# Nanobody design against the circadian clock protein KaiB

The starting design is a nanobody (VHH) modelled with its three CDR loops against a helical stretch of KaiB from Persicimonas caeni. Nothing here has been assayed: all structures and effects on binding are model predictions.

Target sequence: MSVNVNSASDVSTSSKNLHVAGDTPAGTRPMNKPSDQTLQLRLYVAPNSRASTLARRNLETALDILQPHEADVEVVDVTEHPRRAARDGALVTPLLVRVQPEPRRKVGGTLEDQKSLLAVLSGLS

Starting nanobody: QVQLVESGGGLVQAGGSLRLSCAASGRISSSSAVGWFRQAPGKERDIVAAIALRNGTTYYADSVKGRFTISRDNAKNTVYLQMNSLKPEDTAVYYCNARDRSLEYGIVISSWGQGTQVTVSS

A model of the two together, with the target as the first chain:
């Protein structure tokens, strides 16, 4: 159970807490509210890249808008984790991978199309 | 750290209008998003509308799209929610929120107002 935001200031660190289901539960229900869904994202970036900086900022903006209750967001530097990047197809950066909810989605580039990005992030189930 | 104060709530008949204001004690960072959330008795707090200060992107929940408009006045450090064609199901406490996430540092800074009651009578 994640701690909900309370009144006054709420400062939390982005967690690596991944909600990985070993099995798809029989009671998996559509969750149409962005704030009620578990969201697992990986953003593959390259250092000293304007495009990666823009993608990071655009992702931050979309997350601030939607405020998902549970979000595991990981920024992965492809120069430090090249095999991991290759495994997810991040041969060109930046690349956003929505690992959860299914189906898996990949969005390349600077993520400047905020309407499309918000749709991808809000499609949680 | 910014303090947020909501105002403009009240009792209104269905079909009526209200404008909510969210006044900030100081300048909100341009990297922030400012949003309106609402919580009806016994329900979870849900997003209503939000505006990203960096680029002006707006978002509306499906239940309010076409009826509510979020806007900002930078000179007054204020974000507004214009609520038209109000329905009884819009009855809730409305909260303003400012949020600024940094993925580089893994930090989320979030500030909430105290809330303003909106009651829509049928």
């Amino acid at each position: 159970m994640s701690v909900n935001v309370n009144s006054a200031s709420d400062v939390s660190t982005s967690s690596k807490n991944l909600h990985v289901a070993g099995d798809t539960p029989a009671g998996t229900r559509p969750m149409n509210k962005p704030s009620d869904q578990t969201l697992q994202l990986r953003l593959y970036v390259a250092p000293n890249s304007r495009a990666s900086t823009l993608a990071r900022r655009n992702l931050e903006t979309a997350l601030d808008i939607l405020q998902p209750h549970e979000a595991d967001v990981e920024v992965v530097d492809v120069t430090e984790h090249p095999r991991r990047a290759a495994r997810d197809g991040a041969l060109v950066t930046p690349l956003l991978v929505r690992v959860q909810p299914e189906p898996r989605r990949k969005v390349g580039g600077t993520l400047e199309d905020q309407k499309s990005l918000l749709a991808v992030l809000s499609g949680l189930s | 750290q910014v303090q947020l104060v909501e105002s403009g709530g009240g009792l209104v008949q269905a079909g009526g209008s209200l404008r909510l204001s969210c006044a900030a004690s100081g300048r909100i960072s341009s990297s922030s998003a400012v949003g309106w959330f609402r919580q009806a008795p016994g329900k979870e707090r849900d997003i209503v509308a939000a505006i990203a200060l960096r680029n002006g992107t707006t978002y509306y929940a499906d239940s309010v799209k076409g009826r509510f408009t979020i806007s900002r006045d930078n000179a007054k450090n204020t974000v507004y929610l214009q609520m038209n064609s109000l329905k009884p199901e819009d009855t809730a406490v409305y909260y303003c929120n400012a949020r600024d996430r940094s993925l580089e540092y893994g930090i989320v800074i979030s500030s909430w107002g105290q809330g303003t009651q909106v009651t829509v009578s049928s």

Numbering is sequential along each chain, not by an antibody scheme. Binder A33, A50, A52, T57 and Y59 gather around target I65, while binder F37, N97 and R99 meet target Q67 just past the helix. In CDR3, R101 rests on target L63, and L103 lies between the helix and strand residues V73 and V75. Like charges sit close together at binder R54 and target R57, and at binder D100 and target D64.

## Round 1: R99K, D100R

R99K and D100R together are predicted to bind better than the start. K99 keeps the hydrogen bond to target Q67, adds one to the backbone of D23 and packs against D64. R100 only grazes target D64, but the acid-to-acid pairing is gone, and in the shifted pose binder R101 forms a salt bridge with D64. Relief of repulsion is a plausible cause, though neither mutation is tested alone. This becomes the running best.

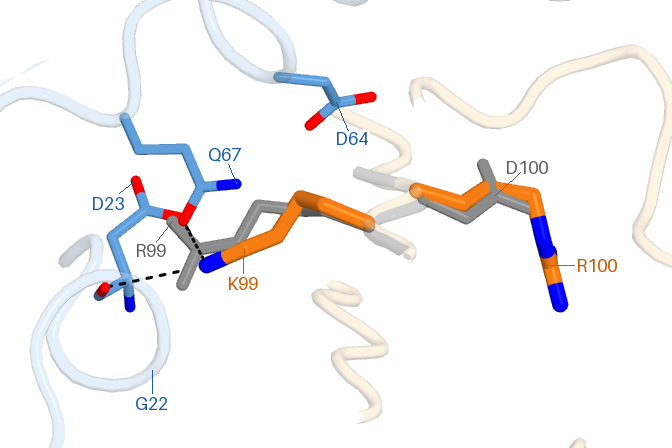
R99K and D100R near target D23, D64 and Q67, with old side chains gray, new ones orange and target residues blue. These views use one predicted model apiece and draw its polar contacts as dashes; only those that persist from model to model count as bonds in the text.

## Round 2: R100N, E104Y, G106W, V108K

The CDR3 mutations R100N, E104Y, G106W and V108K are strongly disfavored by the calculation, which finds no reliable pose. Of the old residues, only E104 packs against the target, at R56. The new aromatic rings may crowd the loop, but the cause cannot be singled out. The running best is unchanged.

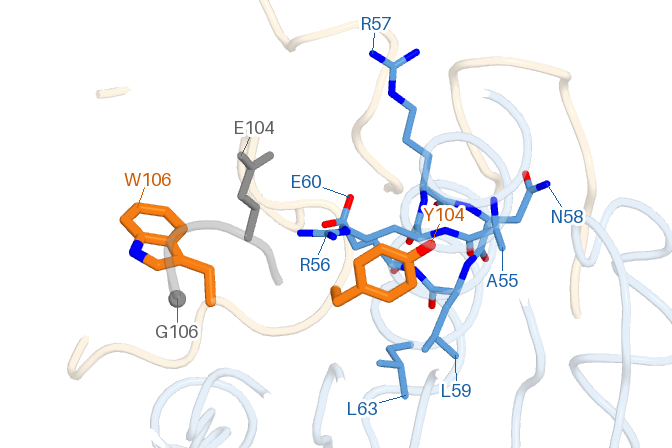
E104Y and G106W overlaid on the earlier pose, beside target R56, L59 and E60.

## Round 3: A33I

A33I, in CDR1, scores far below the running best and is dropped. The alanine's methyl group fits against target D64 and I65; with isoleucine, the model cannot place the binder with confidence. There is probably too little room for a larger, branched side chain, however well its hydrophobicity matches target I65.

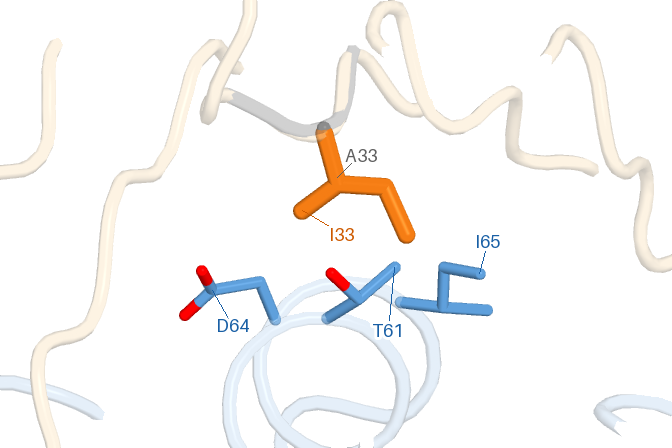
A33I overlaid on the earlier pose, with target T61, D64 and I65.

## Round 4: N55T, S102H

N55T with S102H is expected to reduce affinity. T55 in CDR2 loses the asparagine's faint contact with target T61 and Q114, while H102 brushes target E60 as the serine did. As the pose moves, binder S32 gains a hydrogen bond to target D64, R54 loses one to target T61, and L103 trades target R56 for L63. These indirect changes may account for the decline. Neither mutation is kept.

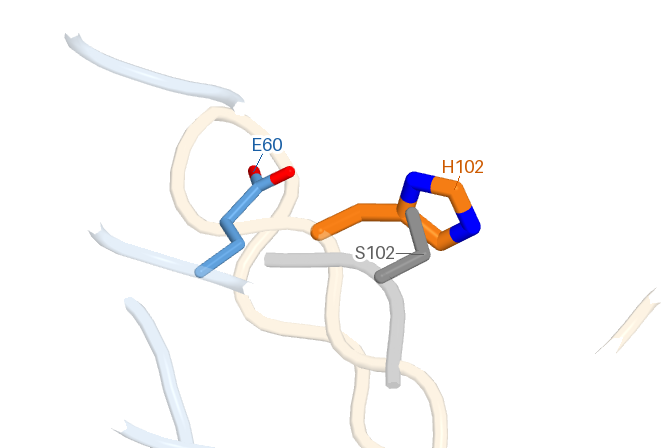
S102H next to target E60.

## Round 5: E104L

E104L is predicted to be beneficial and joins the running best. Both side chains pack on target R56, and the pose shifts, so the contacts alone do not explain the gain. The glutamate makes no salt bridge there, and leucine may simply be a better partner for the arginine's aliphatic stem.

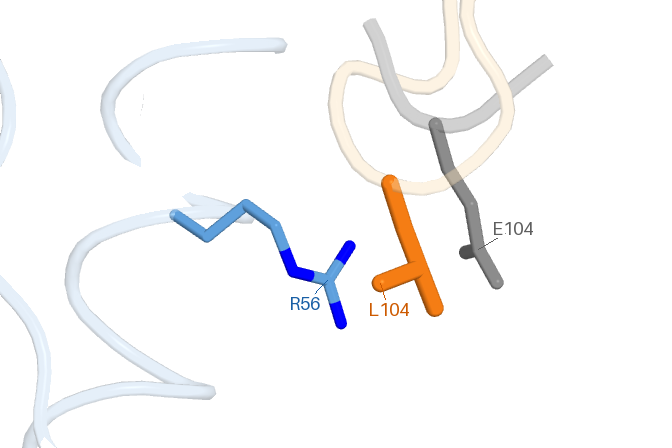
E104L beside target R56.

## Round 6: S31N, K99G, I107W, S110D

Combining S31N, K99G, I107W and S110D is predicted to be highly deleterious, leaving no trustworthy pose. Glycine removes the K99 side chain, which at this stage forms a salt bridge with target D23 and packs on D64 and Q67. That is the most visible loss, although tryptophan also adds bulk where I107 only skims target S12 and T13. The set is discarded.

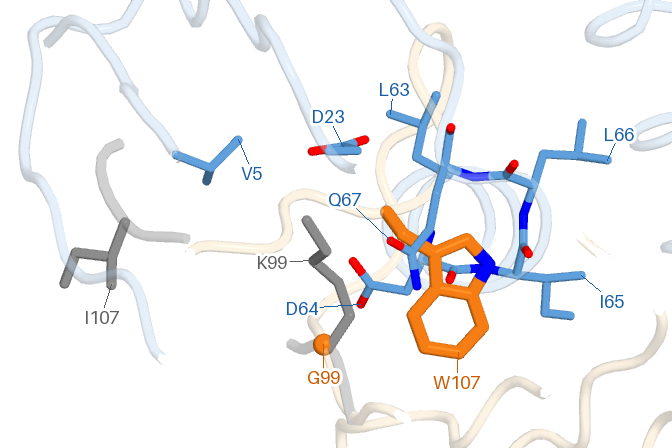
I107W and K99G overlaid on the earlier pose, near target D23, D64 and Q67.

## Round 7: S31N, S102N, Y105T, G106L

With S31N, S102N, Y105T and G106L, the design scores above the running best and replaces it. The new side chains do little directly: N31 grazes target D64, N102 target R56 and E60, and L106 target K16, while T105 has no lasting contact. The backbone hydrogen bonding of G106 to target S14 disappears, but binder L104 now reaches target V75. Better seating of the CDR3 tip may explain the gain, which cannot be assigned to any one mutation.

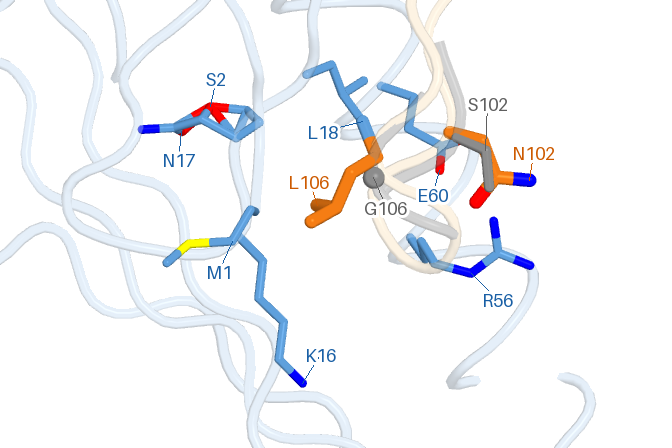
G106L and S102N with target K16, R56 and E60.

## Round 8: A52S, R100K, L106D, S110D

A52S, R100K, L106D and S110D are predicted to be neutral as a group, so the running best stays. S52 loosens the alanine's packing on target I65, and K100 keeps both the positive charge and the light touch on target D64. The new aspartates lose marginal contacts with target K16 and D10, suggesting that positions 106 and 110 contribute little. With S31N and S110D each tolerated in another set, suspicion for round 6 falls on K99G and I107W.

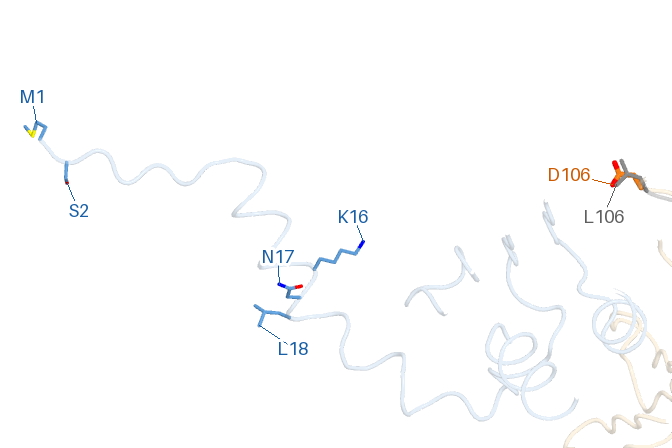
L106D near target K16, N17 and L18.

## Round 9: A33T, N55T, R101W, S110R

The variant carrying A33T, N55T, R101W and S110R is expected to bind much worse and is set aside. W101 spreads onto target L18, V20, P68, A71 and V73, but gives up the arginine's salt bridge with D64. T33 leaves target D64 and I65 to hydrogen-bond with T61, T55 makes no stable contact, and R110 packs on target V20. The shifted binder also loses its R54 and N97 hydrogen bonds and the packing of Y59 on target L66. The added hydrophobic contact apparently cannot make up for these losses.

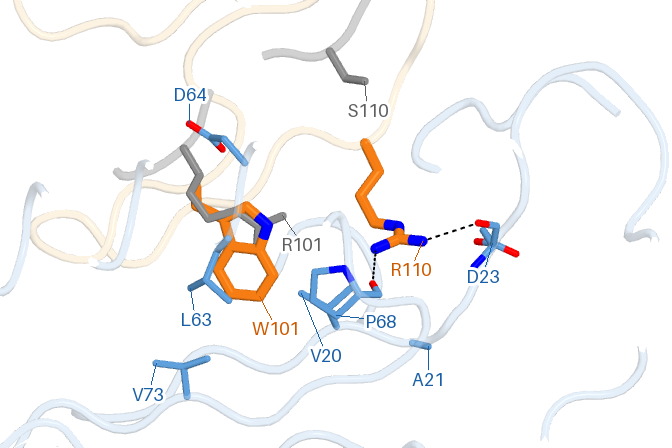
R101W and S110R among target V20, L63, D64, P68 and V73.

## Round 10: R54K, I107N

R54K plus I107N falls far below the running best, with no dependable pose, and is not retained. In CDR2, R54 hydrogen-bonds to target N58 and T61; lysine preserves the charge but may not reproduce the guanidinium group's bonding. I107 has no consistent target contact, though it could help shape CDR3, so either mutation may be responsible.

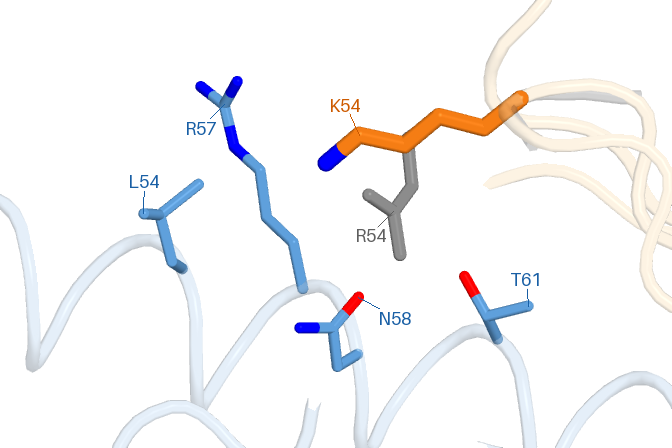
R54K overlaid on the earlier pose, facing target R57, N58 and T61.

## Round 11: A52P, N97Y, R100F, L106F

A52P, N97Y, R100F and L106F are heavily disfavored by the calculation, and the binder's placement becomes uncertain. Proline could distort CDR2 where A52 meets target I65, and tyrosine replaces the compact amide that hydrogen-bonds to target Q67. The phenylalanines take over positions with only faint contacts. None is carried forward.

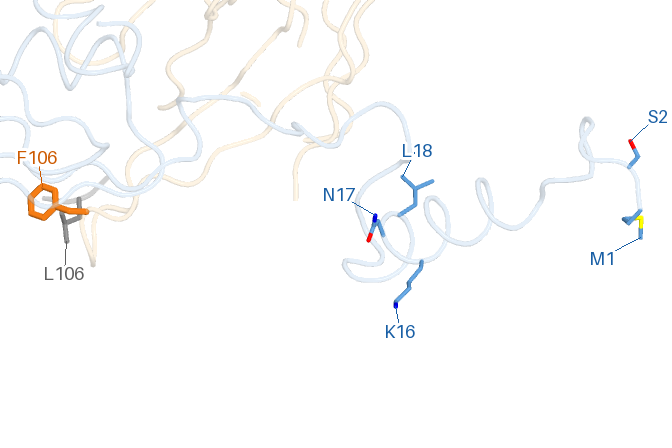
L106F near target K16, N17 and L18.

## Round 12: S110Q

S110Q scores about level with the running best and is not adopted. The longer side chain brushes target S7 and Q67 as well as D10, while binder K99 loses its hydrogen bond to Q67 in the adjusted pose. Position 110 again looks peripheral.

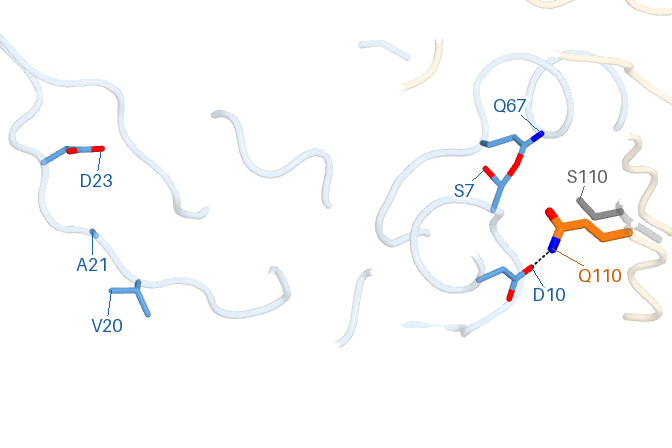
S110Q with target S7, D10 and Q67.

## Round 13: R100T

R100T alone is expected to reduce affinity sharply, and no convincing pose emerges. The arginine's slight contact with target D64 does not explain so large an effect. A long, basic side chain may suit this acidic surface, consistent with lysine being tolerated in round 8. Yet the start has a pose with aspartate here, so threonine's branching may also disturb the loop. R100 stays.

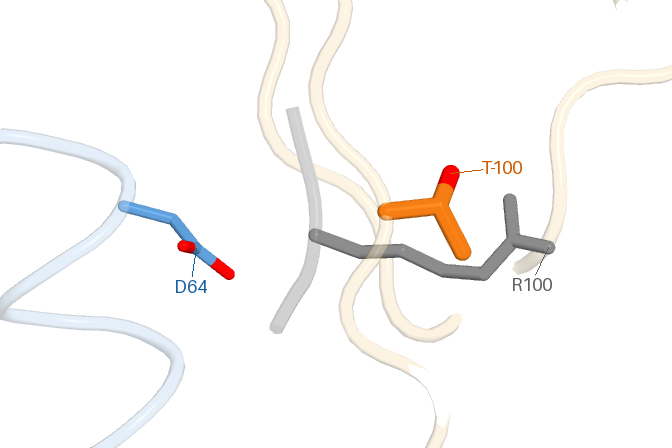
R100T overlaid on the earlier pose, near target D64.

## Round 14: N31M, R54Y, Y59K, V108I

The set N31M, R54Y, Y59K and V108I is predicted to bind far worse, without a credible pose. It removes the arginine that bonds to target N58 and T61, and puts a charge where the Y59 ring covers target I65, L66 and L118. These seem likelier causes than the mutations at 31 and 108, which have little or no contact. The running best stands.

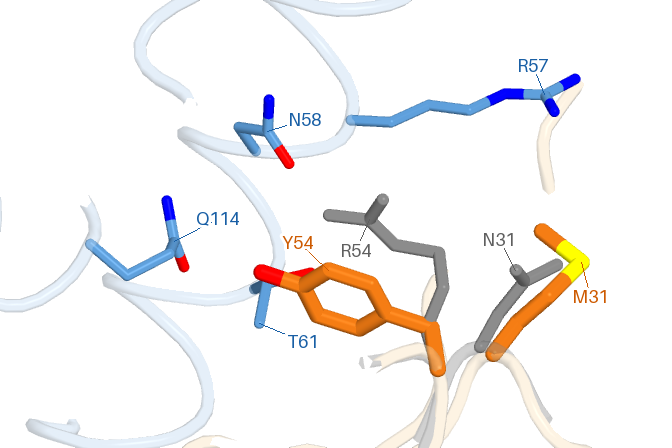
R54Y and N31M overlaid on the earlier pose, with target R57, N58, T61 and Q114.

## Round 15: A50P, L103Y, L104F, T105R

A50P, L103Y, L104F and T105R score well below the running best, a large drop that leaves the pose unresolved. L103 nestles among target R56, L59, E60, L63, V73 and V75, with L104 alongside, and aromatic rings may not fit there. Proline could also disrupt the strand that holds A50 against target I65. T105 has no regular contact to lose. The variant is dropped.

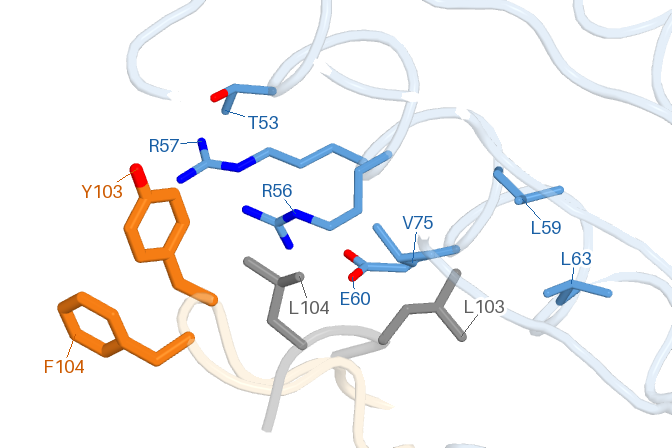
L103Y and L104F overlaid on the earlier pose, against target R56, L59, E60, L63 and V75.

## Round 16: A52G, R54K, T57Y, R101V

Together, A52G, R54K, T57Y and R101V are predicted to be severely deleterious, and the model settles on no pose. Valine cannot form the R101 salt bridge with target D64. Glycine removes packing on target I65, tyrosine adds bulk beside I65 and Q114, and R54K recurs from round 10. Their shares cannot be separated, and none is kept.

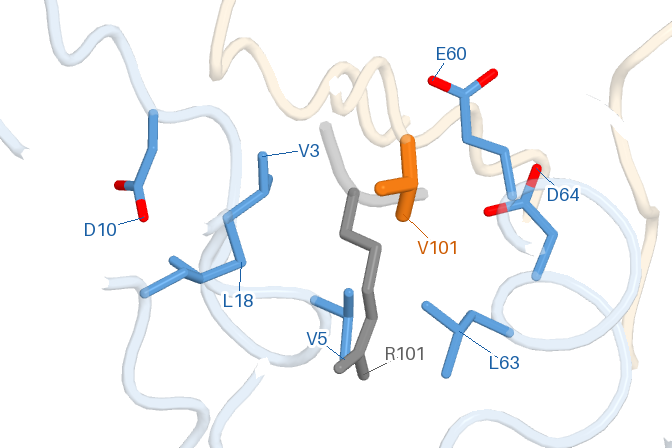
R101V overlaid on the earlier pose, near target E60, L63 and D64.

## The overall best design

The round 7 design is the overall best, carrying S31N, R99K, D100R, S102N, E104L, Y105T and G106L. It is predicted to bind far better than the start, with a confidently modelled interface. Its framework also takes part: binder E44 forms a salt bridge with target R29, R45 packs on target R29 and P30, and W112 hydrogen-bonds to target D23.

Final nanobody: QVQLVESGGGLVQAGGSLRLSCAASGRISSNSAVGWFRQAPGKERDIVAAIALRNGTTYYADSVKGRFTISRDNAKNTVYLQMNSLKPEDTAVYYCNAKRRNLLTLIVISSWGQGTQVTVSS

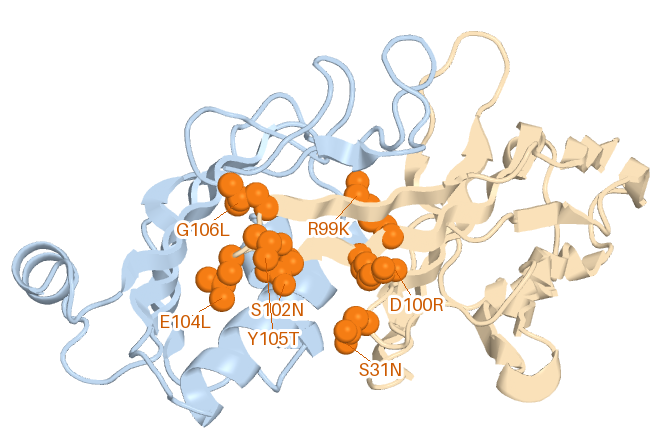
The final complex, with the target pale blue, the binder pale orange and side chains that differ from the start as orange spheres.

## What the predictions favor against KaiB

Around target I65, the predictions favor small binder side chains at 33, 50 and 52, with T57 and the aromatic Y59 completing the cover. Near target D64 they favor a basic CDR3: arginine at 101 for the salt bridge and arginine, or possibly lysine, at 100. Binder N97 and K99 supply hydrogen bonds to target Q67, and R54 to target N58 and T61. Leucines at 103 and 104 suit the surface between target R56 and V75, while positions 106 and 110 appear more permissive.

The clearest things to avoid are isoleucine at 33 and threonine at 100, each strongly disfavored alone; glutamate at 104 also scores below leucine. Evidence from combined mutations is less certain, but argues against replacing R54, Y59 or R101, glycine at 99, polar or bulky replacements for I107, prolines at 50 or 52, and aromatic rings at 103 and 104.